# Design review: a helical minibinder on a Peptidase C39 domain

## The site and the starting interface

The target is a Peptidase C39 domain-containing protein from Desulfovibrionaceae, and the sequence shown may be only one domain of it. C39 peptidases are best known for cutting leader peptides from bacterial peptides during export.

Target sequence: MVMERVIQENATGCGLACVAMVARVPYAEVRSLAVEHLGFDSIGPFYTDLDDLRYMLDWYGYGVLRWTPFKSYDSVSPLCVLEIERSGIYNHWVLLIKCALDRYVLDPFPDVKTERRRDWWRLRPISYANIIKL

The binder is a 71-residue helical minibinder.

Starting binder sequence: GLLELRSLMRKAQPAVYEGESDEVFEAKLKAFEDYYEEHKEDNGEEFRAFYVKKRAELLELAAEARRLAAQ

In silico complex, binder last:
């Protein structure tokens, strides 16, 4: 199963992009869901929290398991959303994929030039939630 | 109903993340609180549960922002 990186189209849209990657829908479709069902203004900002991610992923038929403090990359499932520590109070959302022979991050931040980041040890994840198909 | 309550929460949250004044945050929080009190009798458990959880979260975010600013 190949997962395609989605680049966030709003400065605060990393959570929307993670949902778009998992659900395999355009970023703008997820943004419309957020505006129509989660009360976001159409021009943002799109600061998504854990409840927002769970709602949107559930909408597309994906379960988000219990939010858990990050311990190691070995302990997470093959597909999860990671909360990455940033400066300030708002953190960054990325998607982690583990396959038999590979482990990579899809980072929706436009300044990241690599489609699949394999330097995942440089990230500072603080929490994660495993994702399952329902 | 719940959609409007969510919208008011979305206005208050950025005041904290973007470092707007305490007065701006408190005004947006008050709008969120006033809408809940006005409409709580016309809405069900999901409306109440959302309000209780998100109000607590907004207050915790504001407290954390104040702690970071004091460093």
């Amino acid at each position: 199963m190949v997962m395609e990186r989605v680049i966030q189209e709003n400065a605060t849209g990393c959570g929307l992009a993670c949902v778009a990657m998992v659900a395999r829908v355009p970023y703008a479709e997820v943004r419309s869901l957020a505006v129509e069902h989660l009360g976001f203004d159409s021009i943002g900002p799109f600061y998504t929290d854990l409840d927002d991610l769970r709602y949107m992923l559930d909408w597309y038929g994906y379960g988000v398991l219990r939010w858990t403090p990050f311990k190691s990359y070995d302990s997470v499932s093959p597909l999860c959303v990671l909360e990455i520590e940033r400066s300030g109070i708002y953190n960054h959302w990325v998607l982690l994929i583990k396959c038999a022979l590979d482990r990579y991050v899809l980072d929706p931040f436009p300044d990241v030039k690599t489609e699949r980041r394999r330097d995942w040890w440089r990230l500072r994840p603080i929490s994660y939630a495993n994702i399952i198909k329902l | 109903g719940l959609l409007e309550l969510r919208s008011l929460m979305r206005k208050a949250q950025p005041a904290v993340y973007e470092g707007e004044s305490d007065e701006v945050f408190e005004a947006k929080l008050k709008a969120f609180e006033d809408y809940y009190e006005e409409h709580k009798e016309d809405n069900g458990e999901e409306f109440r549960a959302f309000y209780v959880k998100k109000r607590a979260e907004l207050l915790e975010l504001a407290a954390e922002a104040r702690r970071l600013a004091a460093q």

Every structure and every verdict on binding here comes from computation; nothing has been measured at the bench.

The site on the target combines two loops with neighbouring helical residues. One loop stretch runs from Leu38 through Phe40, Pro45 and Tyr47 to Asp49; the other holds Gly88, Ile89 and Tyr90. Asp49, Asp51 and Asp52 make one side strongly acidic, while Pro45, Tyr47, Ile89 and Tyr90 offer greasy and aromatic surface.

The starting binder uses helices 1 and 3. On helix 1, Leu3 packs against target His37, Arg6 against Leu38, Pro14 against Pro45, and Tyr17 against Tyr47, Ile89 and Tyr90. Arg10 hydrogen-bonds to the backbone of Leu38, packs on Gly39 and Phe40, and forms a salt bridge with Asp52. Glu18 hydrogen-bonds to Tyr47 and packs on it. On helix 3, Lys53 and Lys54 pair with the target's aspartates, Glu57 sits near Asp49 and Asp51 with the same charge, and Glu64 and Leu68 pack on Ile89.

## Helix 3 at Ile89, helix 1 at Tyr47

The first trial puts asparagine in place of Glu57 and phenylalanine in place of Leu68. With this pair of mutations, the predicted hold of the binder on the target loosens greatly, so the starting design remains the incumbent. Glu57 lies close to like charges and Leu68 packs on target Ile89; the model cannot place the variant reliably, so its new contacts are unknown. Phenylalanine's bulk may not suit the space at Ile89, but the two mutations are not separated.

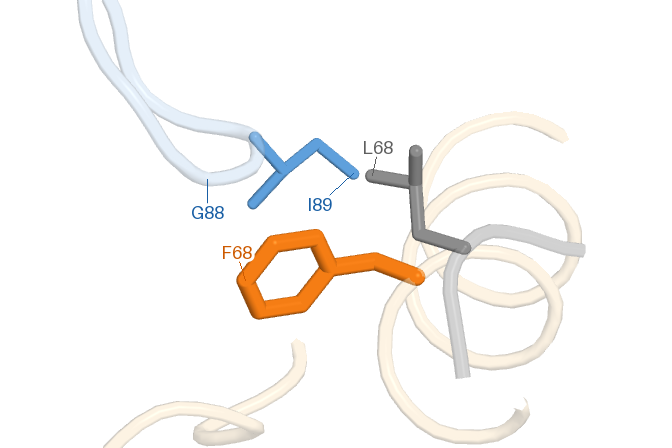
Phenylalanine in place of Leu68, laid onto the earlier design's pose, with the old side chain gray, the new one orange, and target Gly88 and Ile89 blue. Here and below, any dashes link polar atoms that lie close in one sampled model; the description keeps to bonds found in a majority of the models.

The next trial pairs glutamine in place of Leu3 with arginine in place of Glu18. In terms of predicted binding, the pair is a large step backward from the incumbent, which stays. Leu3 had packed on target His37, and Glu18 had both bonded to and packed on Tyr47. No dependable placement comes out for the variant. Swapping greasy leucine for polar glutamine probably weakens the packing at His37, though the charge reversal at position 18 could matter as much.

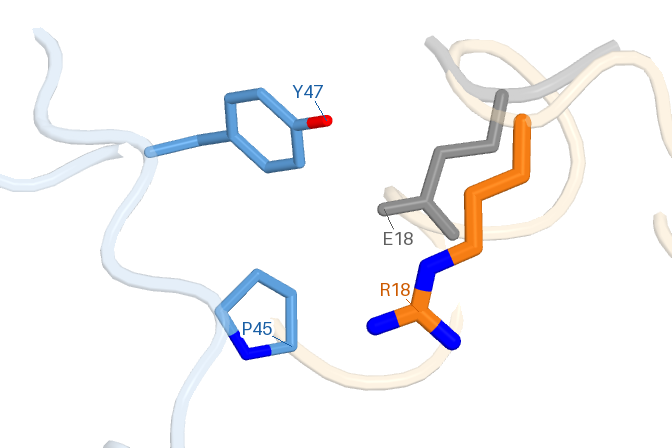
Arginine in place of Glu18, laid onto the earlier design's pose, beside target Pro45 and Tyr47.

## Helix 1 along Leu38 to Asp52

Three mutations now arrive together: asparagine in place of Arg10, arginine in place of Gln13, and asparagine in place of Pro14. The combination is, by prediction, a far better binder, and all three are carried forward. Asn10 hydrogen-bonds to the backbone of target Leu38 and Gly39 but gives up Arg10's packing and its salt bridge with Asp52. Gln13 had hardly met Tyr47; Arg13 hydrogen-bonds to that residue's backbone and forms salt bridges with Asp49 and Asp52. Asn14 keeps the packing on Pro45, and the unchanged Ser7 now packs on Gly39. The new positive charge beside two aspartates is a likely contributor, but no single mutation can claim the gain.

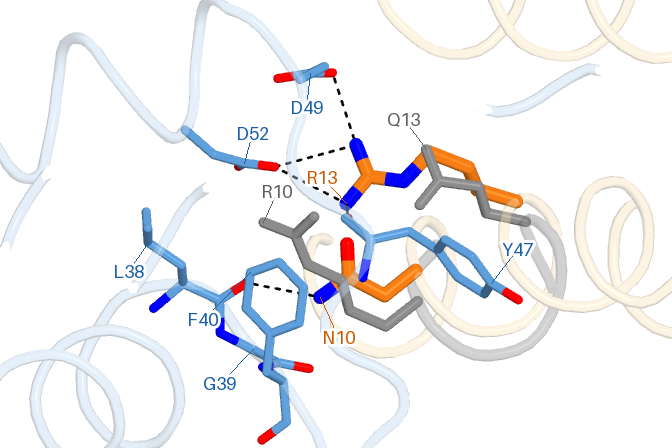
Asparagine in place of Arg10 and arginine in place of Gln13, with target Leu38, Gly39, Phe40, Tyr47, Asp49 and Asp52.

Proline in place of Arg13 comes next, with tryptophan in place of Ala65. Carrying both, the binder is expected to attach to the target much less firmly, and the incumbent stands. Proline cannot supply the charge that Arg13 brings to Asp49 and Asp52, and it tends to disrupt helices. Ala65 had only grazed Ile89, where tryptophan is far larger. The model finds no trustworthy pose, and either change could be responsible.

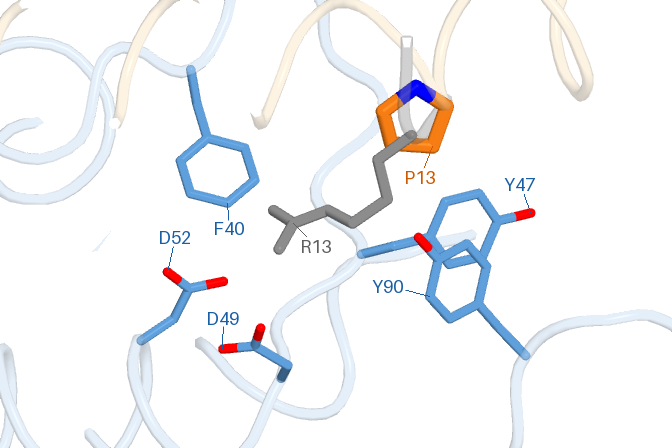
Proline in place of Arg13, near target Phe40, Tyr47, Asp49, Asp52 and Tyr90.

The following trial places lysine at Arg13 and phenylalanine at Glu18. Under these mutations, the predicted affinity of the binder moves sharply downward, and neither is kept. Lys13 still hydrogen-bonds to the backbone of target Tyr47, packs on that residue and pairs with Asp52, but it loses Asp49. Phe18 packs on Pro45 instead of Tyr47, while Asn10 gains packing on Phe40. The lost salt bridge and the shift away from Tyr47 are both plausible costs, not separable here.

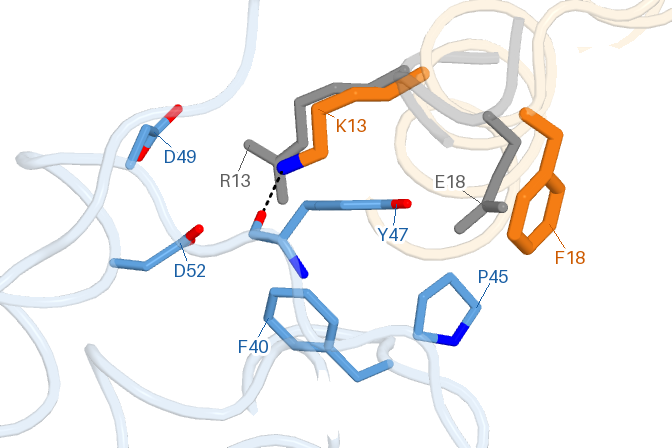
Lysine in place of Arg13 and phenylalanine in place of Glu18, with target Phe40, Pro45, Tyr47, Asp49 and Asp52.

## The helix 1 face, from His37 to Tyr90

Next, asparagine replaces Leu3, lysine replaces Arg6, and tyrosine replaces Asn10. Against the incumbent, this variant loses heavily on predicted affinity and is dropped. The incumbent's contacts here are Leu3 on target His37, Arg6 on Leu38, and Asn10 bonded to the backbone of Leu38 and Gly39. What replaces them is unclear, since the modelled pose is unreliable. Polar asparagine is probably a poor substitute for leucine's greasy packing, but three changes at once hide the main cause.

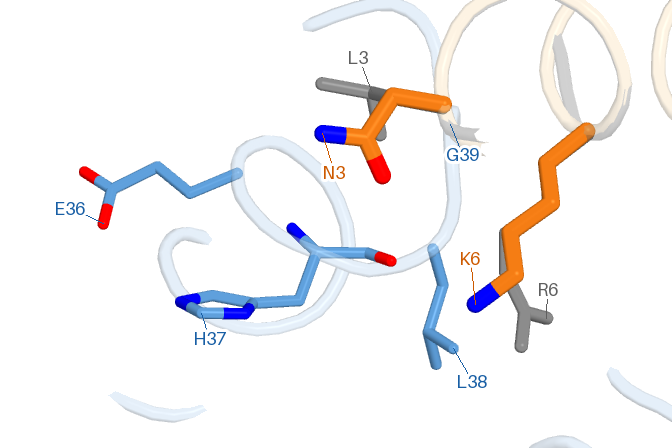
Asparagine in place of Leu3 and lysine in place of Arg6, laid onto the earlier design's pose, near target Glu36, His37, Leu38 and Gly39.

Lysine returns at Arg13, this time with aspartate in place of Glu18. With these mutations, the binder's predicted hold on the target loosens badly, and the incumbent is unchanged. Aspartate keeps the charge of Glu18 but is shorter, so it may not reach Tyr47 as well. The pose is too uncertain to show whether that, or the change at position 13, does the damage.

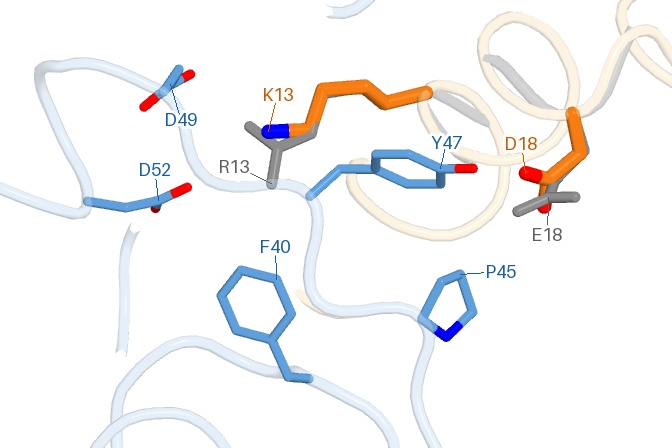
Lysine in place of Arg13 and aspartate in place of Glu18, laid onto the earlier design's pose, with target Phe40, Pro45, Tyr47, Asp49 and Asp52.

Alanine in place of Arg6 is then tried with histidine in place of Glu18. In predicted binding, the pair is a long step backward from the incumbent, and it is not adopted. Alanine is too small to replace much of Arg6's packing on target Leu38, a probable loss. Histidine's effect at Tyr47 cannot be read, because the model settles on no credible pose.

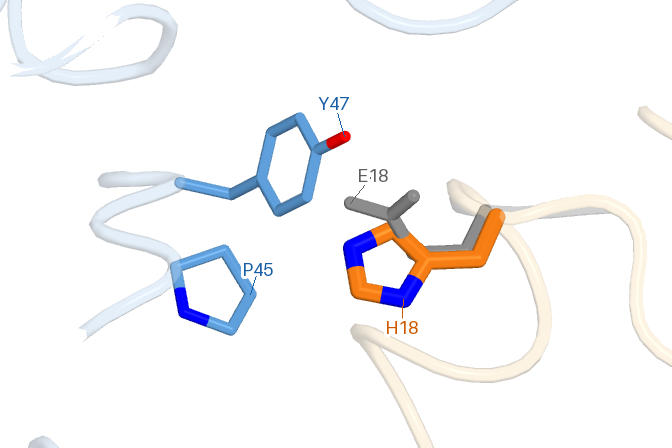
Histidine in place of Glu18, laid onto the earlier design's pose, beside target Pro45 and Tyr47.

Aspartate in place of Arg13 joins methionine in place of Leu61. The result is predicted to be a much worse binder, and the incumbent holds. Arg13 pairs with target Asp49 and Asp52, and Leu61 packs on Ile89. A negative charge at position 13 would face those aspartates with repulsion instead of attraction, the likeliest reason, although the methionine is not tested separately and the pose is unresolved.

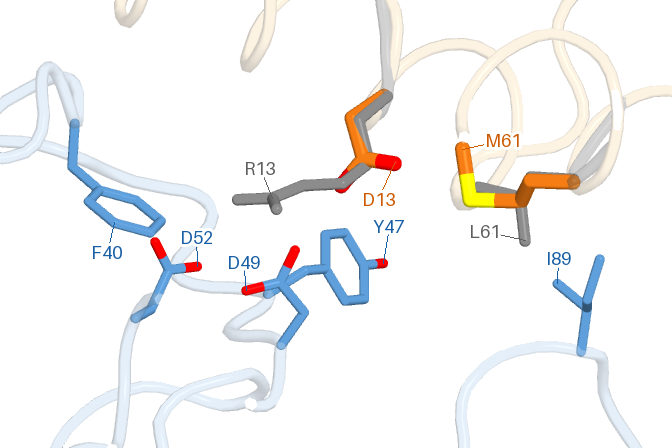
Aspartate in place of Arg13 and methionine in place of Leu61, laid onto the earlier design's pose, with target Phe40, Tyr47, Asp49, Asp52 and Ile89.

Another triple follows: glutamate in place of Asn10, tryptophan in place of Tyr17, and leucine in place of Ala65. Carrying it, the binder is expected to attach far less firmly, so none of the three is kept. Tyr17 packs on target Tyr47, Ile89 and Tyr90, and the larger tryptophan may crowd that pocket of contacts. Glutamate also adds negative charge toward an acidic site. With no secure pose, the blame stays shared.

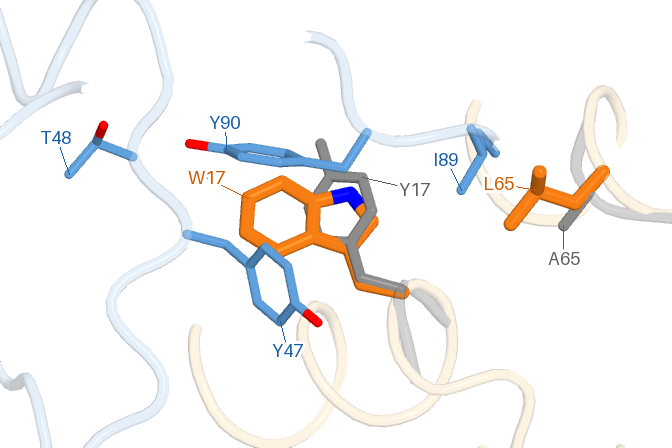
Tryptophan in place of Tyr17 and leucine in place of Ala65, laid onto the earlier design's pose, with target Tyr47, Thr48, Ile89 and Tyr90.

## The Gly39 to Tyr47 loop

Here lysine replaces Ser7 and leucine replaces Glu18. Under this pair, the predicted affinity moves plainly upward, and both mutations enter the incumbent. Lys7 packs on target Gly39 as Ser7 did. Leu18 gives up the hydrogen bond to Tyr47 but keeps packing on it, and Lys54 adds packing on Asp51. Greasy leucine against an aromatic ring, without glutamate's charge near an acidic site, is a reasonable explanation, though the pair is tested together.

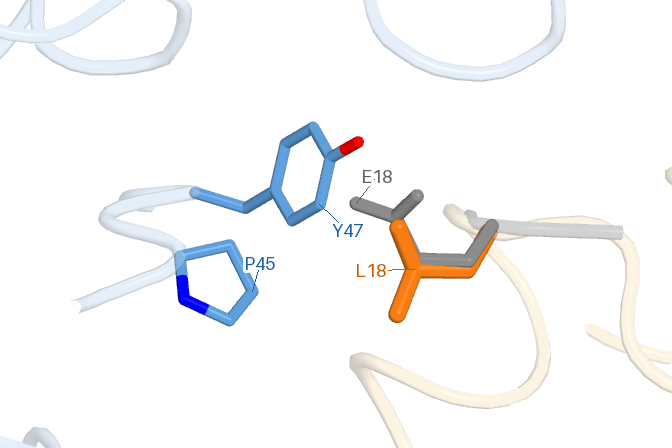
Leucine in place of Glu18, beside target Pro45 and Tyr47.

Arginine now goes back in place of Asn10, with glycine in place of Asn43 and glutamate in place of Ala49. Against the incumbent, this variant roughly ties on predicted affinity, and the incumbent is retained. Arg10 hydrogen-bonds to the backbone of target Leu38, packs on Leu38, Gly39 and Phe40, and pairs with Asp52. Positions 43 and 49 have no steady target contact before or after, and Lys54 loses its packing on Asp51. Position 10 seems able to serve this loop either through asparagine's polar contacts or arginine's broader ones.

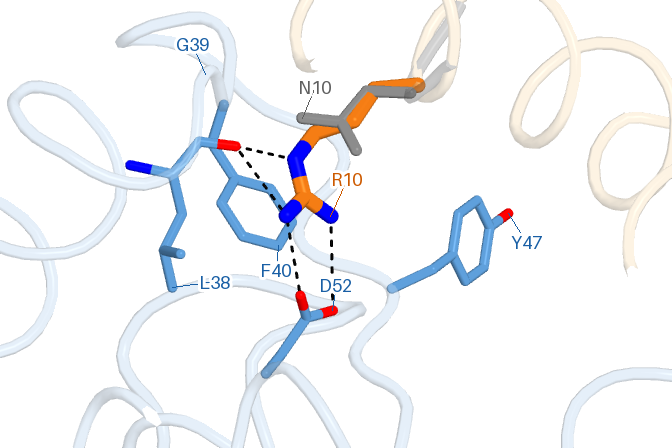
Arginine in place of Asn10, with target Leu38, Gly39, Phe40, Tyr47 and Asp52.

## Helix 1 at Pro45, Tyr47 and Tyr90

The next trial combines lysine in place of Leu3, tyrosine in place of Asn14, and valine in place of Tyr17. With these mutations, the predicted hold on the target loosens severely, and the incumbent remains. Lys3 trades packing on His37 for a hydrogen bond to the backbone of Glu36. Tyr14 packs on Pro45 and Tyr47 and bonds to the latter's backbone, but Arg13 loses its own bond there and Leu18 its packing. Val17 no longer reaches Ile89, which fits its smaller size.

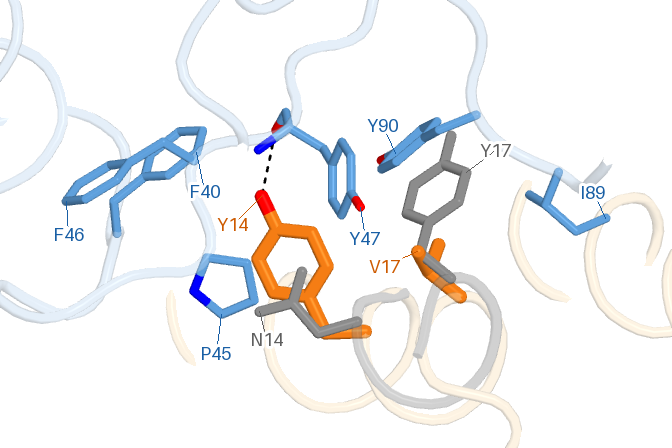
Tyrosine in place of Asn14 and valine in place of Tyr17, with target Phe40, Pro45, Phe46, Tyr47, Ile89 and Tyr90.

Tyrosine in place of Asn14 is tried again, now with serine in place of Arg6. In terms of predicted binding, this is again a large step backward from the incumbent, which stays. Tyr14 packs on target Phe40 and Pro45 and bonds to Pro45's backbone, yet Leu18 loses Tyr47. Ser6 scarcely meets Leu38 and Gly39, as expected from so short a side chain. Bulky Tyr14 may displace its neighbour, but the two mutations are not isolated.

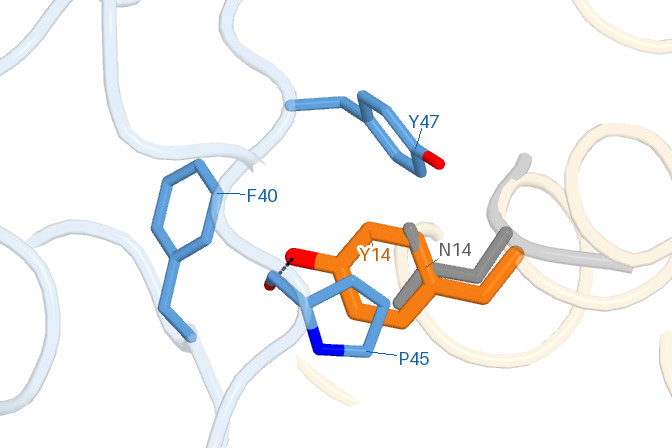
Tyrosine in place of Asn14, with target Phe40, Pro45 and Tyr47.

Lysine in place of Leu3 reappears with arginine in place of Leu18. The pair is predicted to make a far worse binder and is discarded. Lys3 bonds to the backbone of target Glu36 and leaves His37. Arg18 bonds to the backbone of Gly44 and packs on Pro45 instead of Tyr47. Asn10 gains Gly39 and Leu68 gains Gly88, while Arg13 loses its bond to Tyr47's backbone. The lost greasy packing probably matters, but these mixed contacts do not fully explain so large a drop.

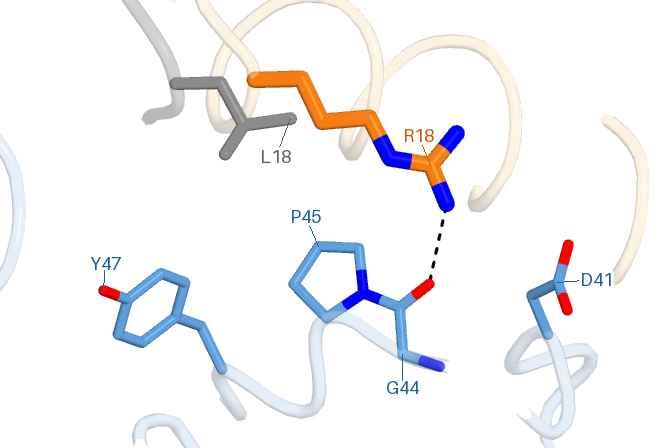
Arginine in place of Leu18, with target Asp41, Gly44, Pro45 and Tyr47.

Serine now returns in place of Lys7, with phenylalanine in place of Tyr17. Carrying both, the binder is expected to attach with about equal firmness, so the incumbent is kept. Ser7 still packs on target Gly39, and Phe17 still packs on Tyr47, Ile89 and Tyr90. The aromatic ring, not the hydroxyl, is probably what counts at position 17.

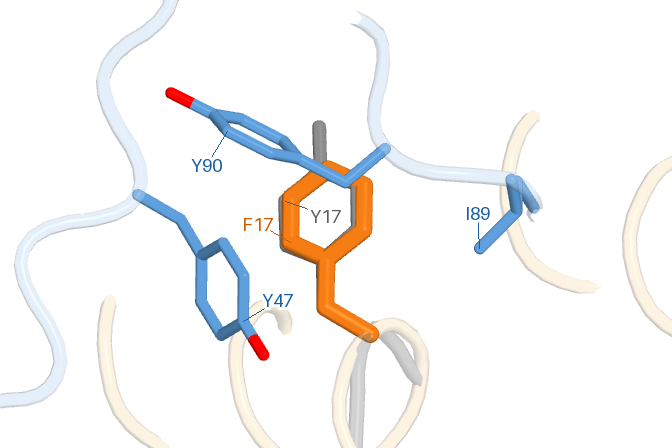
Phenylalanine in place of Tyr17, with target Tyr47, Ile89 and Tyr90.

Phenylalanine in place of Val16, tryptophan in place of Tyr17, and tyrosine in place of Lys54 are tried together. Under them, the predicted affinity falls steeply, and the incumbent is not replaced. Val16 only brushes target Ile89, Tyr17 packs on three residues, and Lys54 pairs with Asp49 and Asp51. Tyrosine lacks the positive charge for those aspartates, a probable cost, but added bulk at 16 and 17 may contribute, and the pose is not dependable.

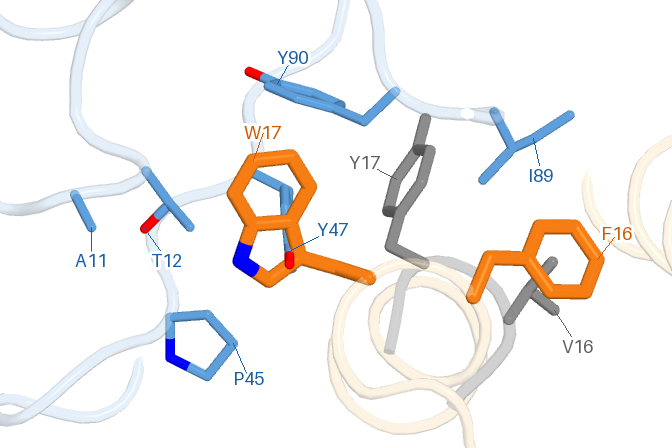
Tryptophan in place of Tyr17 and phenylalanine in place of Val16, laid onto the earlier design's pose, with target Ala11, Thr12, Pro45, Tyr47, Ile89 and Tyr90.

## The complete interface

The overall best is the incumbent set by lysine at position 7 and leucine at position 18, on top of Asn10, Arg13 and Asn14. It is predicted to bind far better than the starting design, and its modelled pose is confident.

Final binder sequence: GLLELRKLMNKARNAVYLGESDEVFEAKLKAFEDYYEEHKEDNGEEFRAFYVKKRAELLELAAEARRLAAQ

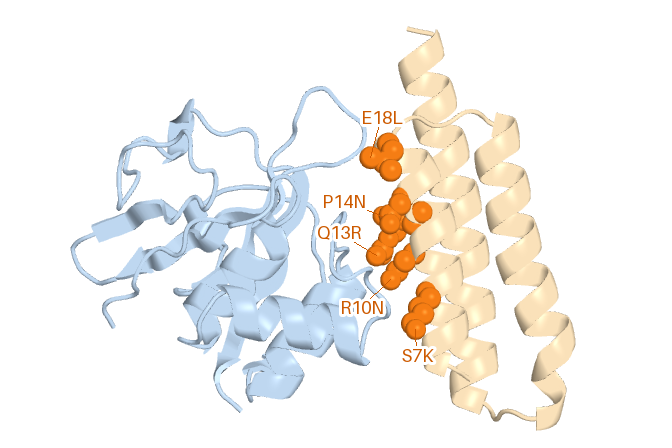
The whole final complex, with the target pale blue, the binder pale orange, and the side chains that differ from the start shown as orange spheres.

## What this target wants from a binder

The predictions favor a helix 1 that is greasy at its ends and positive in the middle. Leucine at position 3 suits His37: every polar or charged replacement accompanies a large predicted loss, though always alongside other mutations. Arginine at 6, packed on Leu38, carries the same lesson and the same caution. Position 7 appears tolerant, with serine and lysine both resting on Gly39. Position 10 accepts asparagine or arginine, while tyrosine and glutamate appear only in losing combinations.

Arginine at 13 looks central, reaching Tyr47's backbone and both Asp49 and Asp52. Lysine, proline and aspartate there all coincide with large losses, never tested alone. Asparagine at 14 sits well on Pro45, and tyrosine there is best avoided. Position 17 wants a single aromatic ring, tyrosine or phenylalanine, for Tyr47, Ile89 and Tyr90; valine and tryptophan both fall in poor combinations. Position 18 favors leucine on Tyr47, while phenylalanine, arginine, aspartate and histidine fare badly in company.

On helix 3, lysines at 53 and 54 answer the aspartates, and small or medium greasy residues at 61, 65 and 68 cover Ile89. Large aromatics at 65 and 68 are a doubtful choice. Glu57, close to Asp49 and Asp51, remains an open question, since its one replacement comes paired with a change at 68. The surest next step is to test the confounded positions one mutation at a time.